# A nanobody against a helix-turn-helix regulator

The target was a helix-turn-helix transcriptional regulator from Microbacteriaceae, possibly just one domain of it. The binding site spanned several helices, including the C-terminal one, and nearby loops. All structures and changes in binding were predicted computationally, and none was confirmed by measurement.

Target sequence: MSATEATAGTNTIRRSEDLPDWATRDEVAQYTGVAPQTLARWVTEKRGPRVTRFGGRAVRYARTDVLEWIDAQRKASA

Starting nanobody (VHH): DVQLQASGGGSVQAGGSLRLSCVASQNISRFINLGWYRQVPGSQRERVALILGFLTEYAGSVEGRFTISRDNAKNSIYLQMNNLKPEDSAVYYCRAGSDDDYWGQGTQVTVSS

Backbone model:
């Protein structure tokens, strides 16, 4: 994580290294350019980046799952 | 369903510039894959430029000369083509997709020497 001492306040996700190890949906939306509601719908449709649920209802995206999904999209579009 | 309208092609002399536009009938934030492809008659369609979020990728033959961009507010994808060469002559197609692929009708670019 290349964040400064203000990591909790960093809202700009422009590069893969800016994604935290466990990204929120909004952080993934910022990185991918896909609207948060589309990412949410993809979860219901069993597509898009893999989600991980922590106890209760907390949902996060592992950084590695997002990057693997992006790579798959790149390869599929060749 | 989703329709893409490509425009901006035309004839230009080598060294010139063109800007292609592709307008989608729905929000492009619904798609992960946004791109431009080109095809010369008798050849397979080839990927020229791709946007995946903030990741952009270009064919080696156009690197440094072409720039893909998007404007979500206008539901549009652009290809700025600079320093055009005769070998860039082709029909250019825009693409938007996730699981489903949508293609524009194409716009002809002709570069004369």
């Amino acid at each position: 994580m290349s964040a400064t001492e203000a990591t909790a306040g960093t809202n700009t996700i422009r590069r893969s290294e800016d994604l935290p190890d466990w990204a929120t949906r909004d952080e993934v939306a910022q990185y991918t350019g896909v609207a948060p509601q589309t990412l949410a719908r993809w979860v219901t449709e069993k597509r898009g980046p893999r989600v991980t649920r922590f106890g209760g209802r907390a949902v996060r995206y592992a950084r590695t799952d997002v990057l693997e999904w992006i790579d798959a999209q790149r390869k599929a579009s060749a | 369903d989703v329709q893409l309208q490509a425009s901006g092609g035309g004839s230009v002399q080598a060294g010139g510039s063109l800007r292609l536009s592709c307008v989608a009938s729905q929000n492009i934030s619904r798609f992960i894959n946004l791109g431009w492809y080109r095809q010369v008659p008798g050849s397979q369609r080839e990927r020229v430029a791709l946007i995946l979020g903030f990741l952009t990728e270009y064919a080696g033959s156009v690197e440094g000369r072409f720039t893909i961009s998007r404007d979500n507010a206008k539901n549009s994808i652009y290809l700025q083509m600079n320093n055009l060469k005769p070998e860039d002559s082709a029909v250019y197609y825009c693409r938007a997709g996730s699981d489903d692929d949508y293609w524009g009708q194409g716009t002809q670019v002709t570069v004369s020497s």

Numbering runs sequentially along each chain rather than following an antibody scheme. Each step made one replacement in the running best, initially the starting nanobody.

## CDR3 and CDR2 on the target surface

After S98D, the binder showed a large predicted loss in affinity relative to the running best. Ser98 in CDR3 had rested against target Trp42, but the variant could not be docked reliably. A carboxylate is costly to strip of water beside an aromatic ring, which may have contributed.

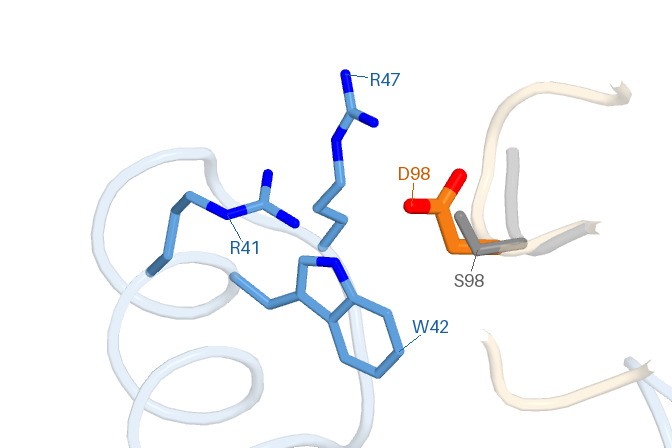
S98D near target Arg41, Trp42 and Arg47, with the old side chain gray, the new one orange and target residues blue. Dashes in these pictures mark polar contacts in a single prediction; the text goes by what most predictions agree on, which may be fewer bonds.

For the binder carrying F54R, predicted association was strongly disfavored relative to the running best. Phe54 in CDR2 had lain against target Ile13 and Arg14. No dependable binding arrangement emerged with arginine, so repulsion from Arg14 was only a plausible explanation.

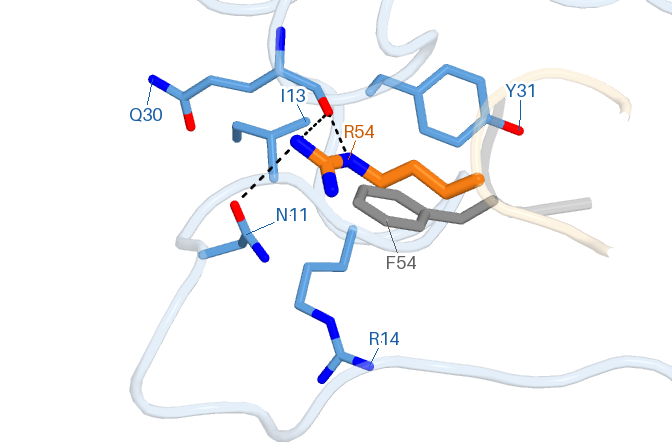
F54R beside target Ile13, Arg14, Gln30 and Tyr31.

G53S was predicted to be highly unfavorable for binding. Gly53 in CDR2 had formed a backbone-to-backbone hydrogen bond with target Thr32, whereas the variant's placement was uncertain. Glycine fits tight spaces and allows unusual backbone angles, and the loop may have needed either property.

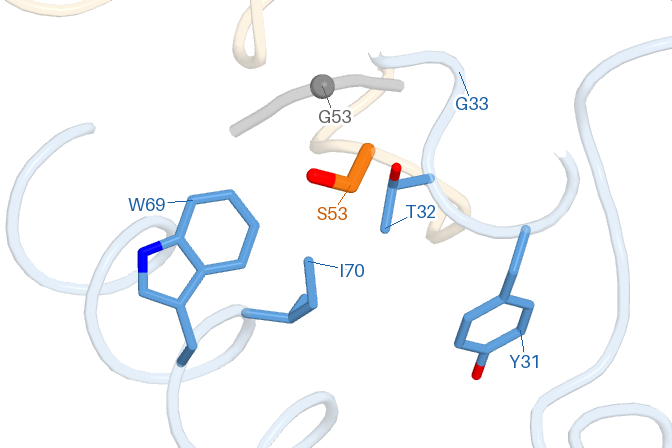
G53S near target Tyr31, Thr32 and Gly33.

Binding-wise, the L50W variant was modelled as impaired. Leu50 in CDR2 had touched target Arg74, and with tryptophan the complex had no trustworthy geometry. The indole may have been too bulky. The starting nanobody remained the running best.

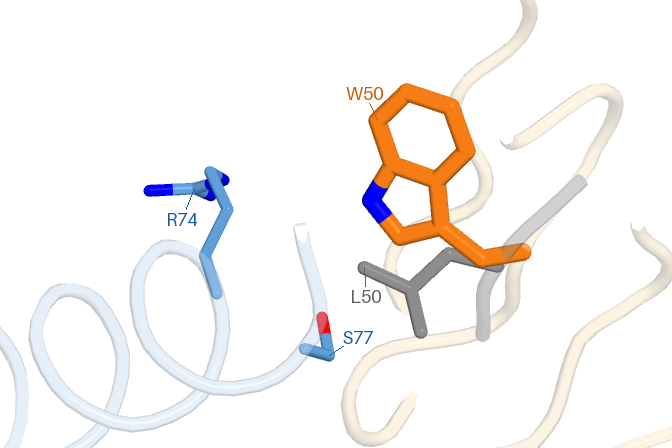
L50W with target Arg74 and Ser77.

## Around the target's C-terminal helix

After N33Y, the binder showed a predicted gain in affinity and became the running best. Asn33 in CDR1 had hydrogen-bonded to target Gln73, while tyrosine lay against both Gln73 and Ser77. Binder Arg95 also gained a hydrogen bond to the backbone of target Ala76.

The broader packing along the helix apparently outweighed several losses. Binder Arg47 gave up its hydrogen bond to the target Arg74 backbone, binder Leu50 left that same arginine, and binder Gly53 lost its bond to target Thr32.

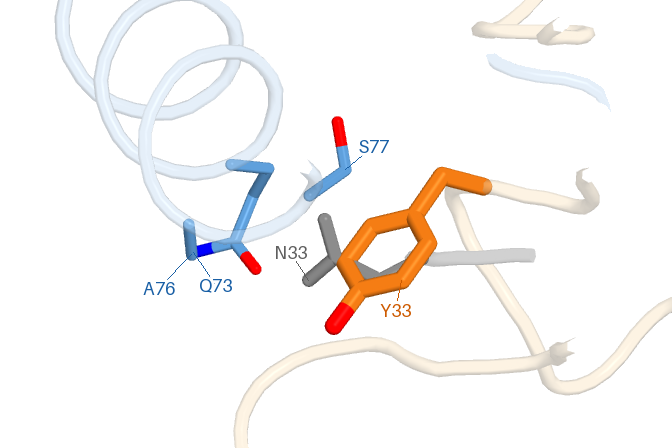
N33Y alongside target Gln73, Ala76 and Ser77.

With I32L, association was computed to be disfavored relative to the new running best. Ile32 in CDR1 had nestled among target Thr32, Val34, Trp69 and Gln73. Leucine kept all of these and added Ile70, so the contacts did not explain the loss. Moving the branch point away from the backbone may have spoiled the fit.

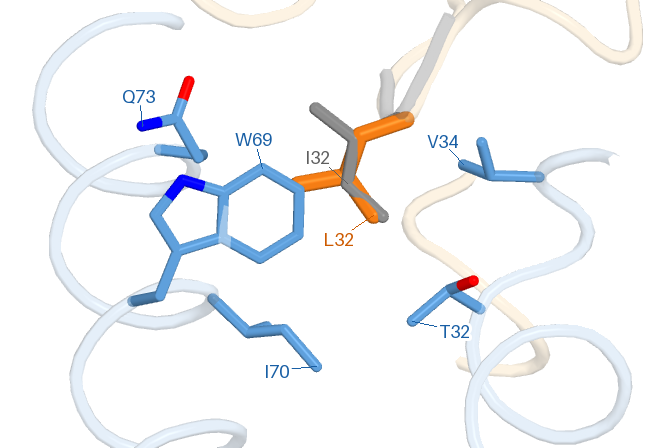
I32L among target Thr32, Val34, Trp69, Ile70 and Gln73.

E57Y was unfavorable for predicted binding. Glu57 in CDR2 had touched target Met1 and formed a salt bridge with Arg74, but tyrosine merely lay against Arg74. Binder Arg47 regained its hydrogen bond to the Arg74 backbone and reached target Ala78, while binder Arg95 lost its bond to Ala76. Losing the charge pair was the likeliest cause.

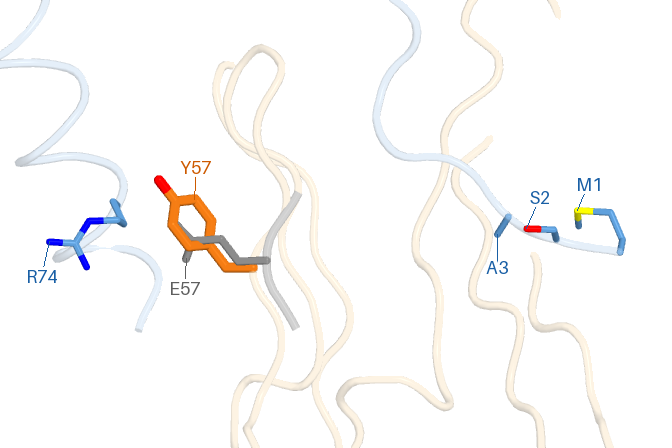
E57Y near target Met1 and Arg74.

## The Trp42 patch and the CDR2 surface

The S98I variant was impaired in modelled binding. In the running best, binder Ser98 touched target Trp42 and hydrogen-bonded to target Arg47. Isoleucine kept the Trp42 contact and reached Trp69 but lost the hydrogen bond. Extra hydrophobic contact did not seem to compensate for replacing a small polar side chain.

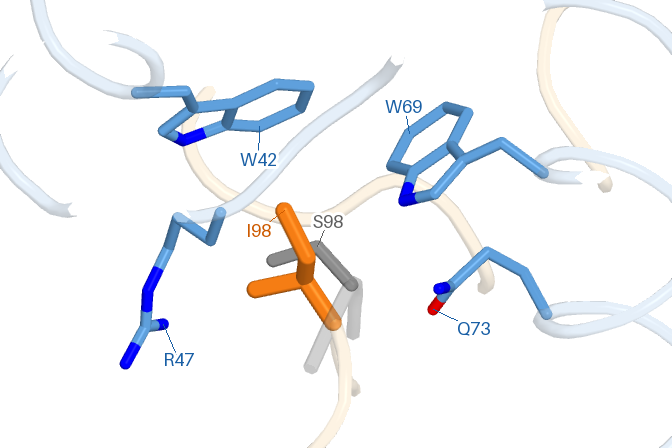
S98I with target Trp42, Arg47 and Trp69.

After Y58W, predicted affinity was about level with the running best, and the replacement was not kept. Tyr58 in CDR2 had only grazed target Ser2, whereas tryptophan rested on Thr10 and Asn11. These contacts near the target's N-terminus apparently added little.

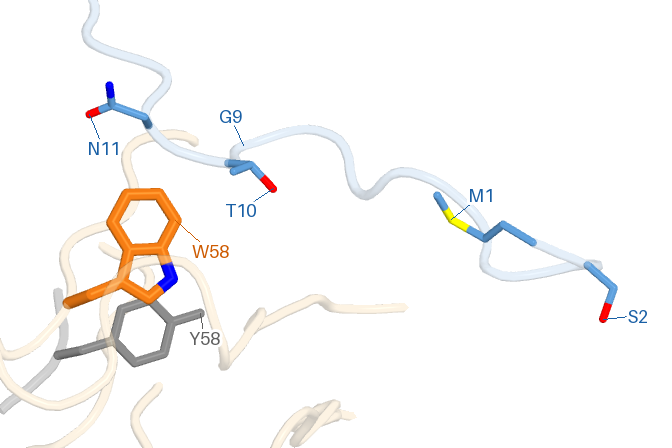
Y58W near target Ser2, Thr10 and Asn11.

For the binder carrying L50N, association was predicted to be less favorable than for the running best. Binder Leu50 by then only brushed target Ser77, and asparagine made no consistent contact. Binder Phe54 picked up target Gly33, but binder Arg47 lost its hydrogen bond to Ser77. Leucine may therefore have helped indirectly, by positioning that framework arginine.

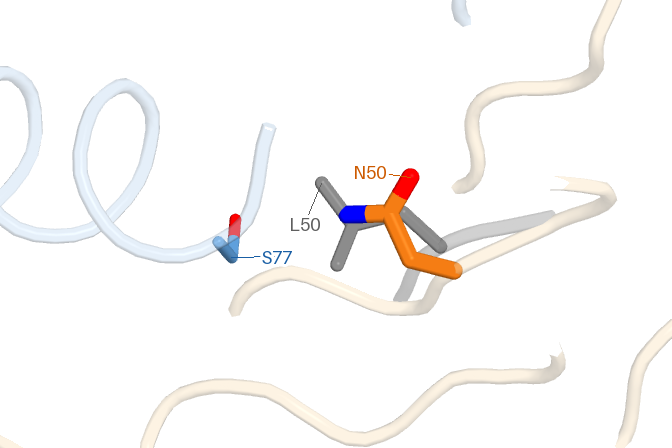
L50N beside target Ser77.

F54Q was computed to be favorable for binding, and it joined N33Y in the running best. Binder Phe54 had been lying against target Arg14, Gln30 and Tyr31. Glutamine kept the packing on Arg14 and Tyr31, hydrogen-bonded to the Gln30 backbone, and came with a backbone-to-backbone bond to Tyr31. A neutral amide seemed to suit this spot, satisfying the target's backbone without placing a positive charge beside Arg14.

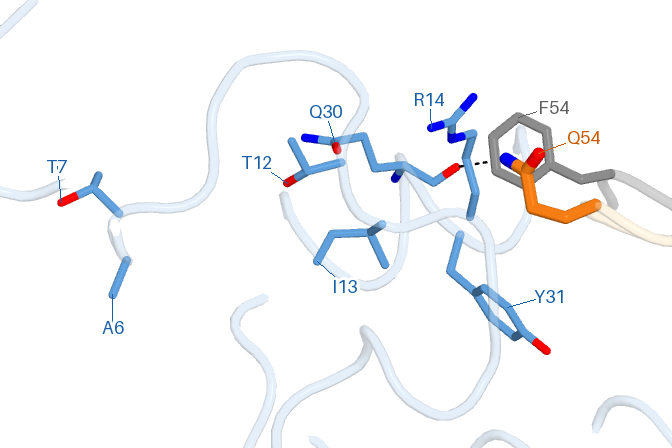
F54Q with target Arg14, Gln30 and Tyr31.

Binding-wise, the S98Q variant was predicted to be impaired. In this background, binder Ser98 simply touched target Trp42. Glutamine did the same, and binder Ile32 gained contact with target Ile70, so the contacts offered no clear cause. Since acidic, hydrophobic and neutral polar replacements had all fared worse, serine's small size may have been what mattered.

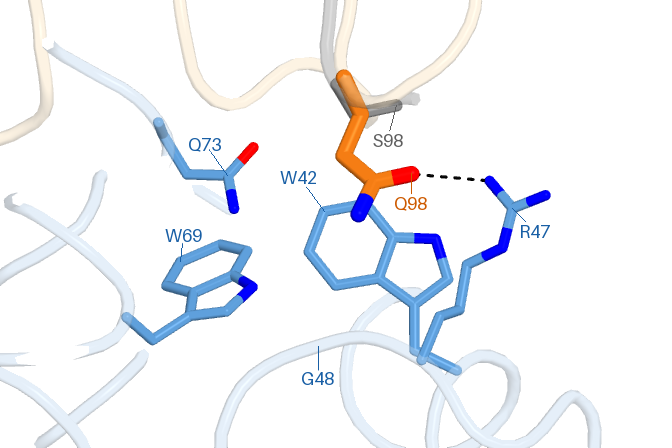
S98Q near target Trp42, Arg47 and Trp69.

After L50S, the binder showed a large computed loss in affinity relative to the running best. Serine gave up leucine's marginal contact with target Ser77 and found no lasting partner. As with asparagine, binder Arg47 lost its hydrogen bond to Ser77. The repeat suggested that a medium-sized hydrophobic side chain at position 50 supported the neighboring contacts.

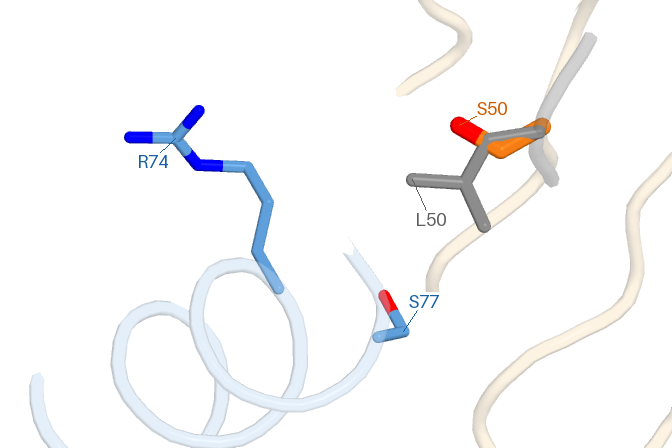
L50S with target Arg74 and Ser77.

## CDR1 and the contacts around Arg74

With S29F, modelled association was disfavored relative to the running best. This CDR1 position kept its backbone-to-backbone hydrogen bond with target Ala35. In CDR3, the backbones of Ser98 and Asp99 gained hydrogen bonds to target Arg47 and Gln73, respectively. The contacts did not account for the loss, although the new ring found nothing to pack against on the target.

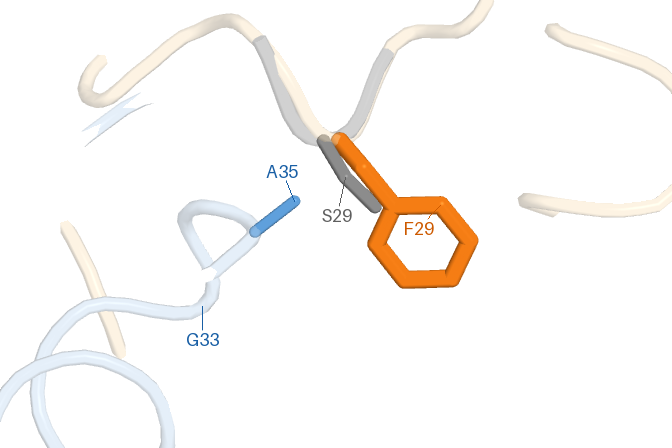
S29F near target Gly33 and Ala35.

E57D was predicted to be unfavorable for binding. Binder Glu57 had both packed against target Arg74 and formed a salt bridge with it. Aspartate made no stable target contact, though binder Leu50 settled against target Ser77. The charge was unchanged, so the side chain, one methylene shorter, probably lacked the reach.

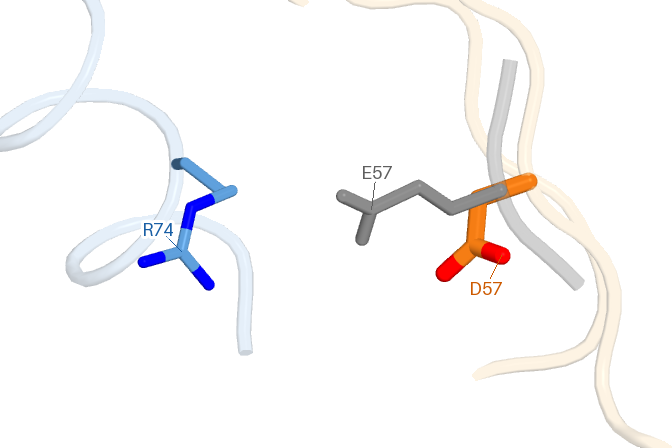
E57D beside target Arg74.

In predicted binding, the I32V variant was improved, and it became the running best. Binder Val32 kept isoleucine's contacts with target Val34, Trp69 and Gln73 but dropped Thr32, while binder Leu52 lost contact with Gln73. Fewer contacts did not themselves explain a gain. Taken with the leucine result, it suggested that this patch preferred a compact side chain branched at the beta carbon.

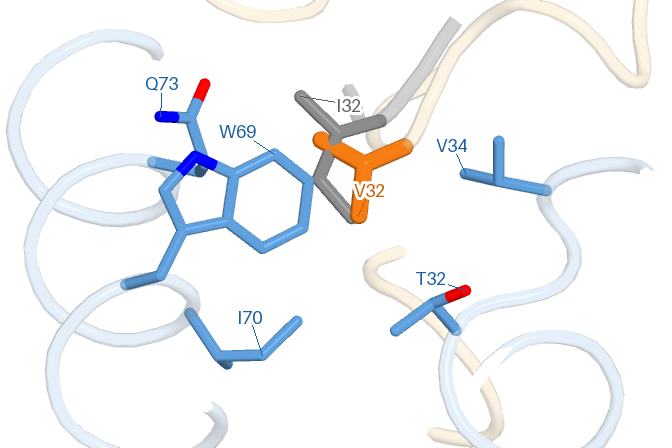
I32V among target Thr32, Val34, Trp69 and Gln73.

After L52T, the binder showed a large predicted drop in affinity from the running best. Leu52 in CDR2 had lain against target Ile70 and Arg74. Threonine touched both as well, and binder Leu50 gained contact with target Ser77, so the pattern of contacts left the drop unexplained. A shorter, more polar side chain may have covered Ile70 and the aliphatic part of Arg74 less well.

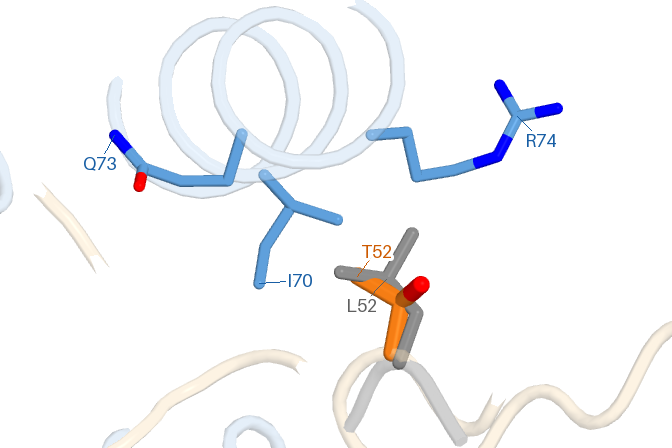
L52T with target Ile70, Gln73 and Arg74.

## The whole interface

The best design overall carried I32V, N33Y and F54Q. It was predicted to bind far better than the starting nanobody, with moderate confidence in the modelled interface.

Final nanobody: DVQLQASGGGSVQAGGSLRLSCVASQNISRFVYLGWYRQVPGSQRERVALILGQLTEYAGSVEGRFTISRDNAKNSIYLQMNNLKPEDSAVYYCRAGSDDDYWGQGTQVTVSS

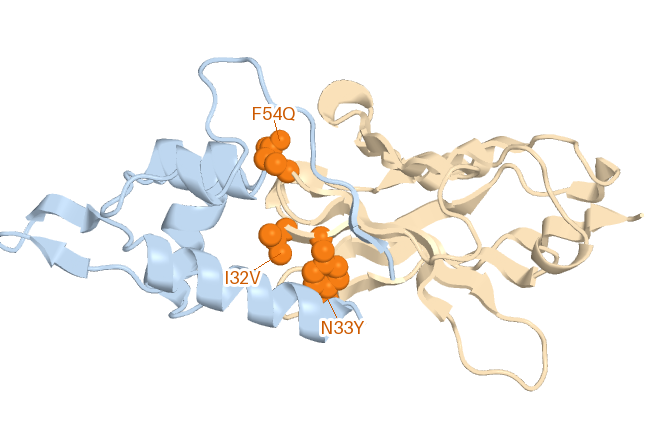
The final complex, with the target pale blue, the binder pale orange and side chains that differ from the start as orange spheres.

Much of the modelled interface ran along the target's C-terminal helix. There the predictions favored a compact valine at binder position 32 against target Val34, Trp69 and Gln73, and a tyrosine at 33 against Ser77. They also favored leucine at 52 over target Ile70 and Arg74, and glutamate at 57, long enough to pair with Arg74. Binder Tyr37, Arg47 and Arg95 hydrogen-bonded to the helix end at Ser77, and binder Asp99 paired with target Arg47, though none of these was varied.

Elsewhere, the predictions favored a neutral hydrogen-bonding glutamine at binder position 54 near target Gln30 and Tyr31, glycine at 53, serines at 29 and 98, and a supporting leucine at 50. They argued against a positive charge beside target Arg14, larger side chains against Trp42, a shortened or uncharged residue at 57, and polar substitutes for either CDR2 leucine. Added contacts alone were a poor guide to what the predictions favored.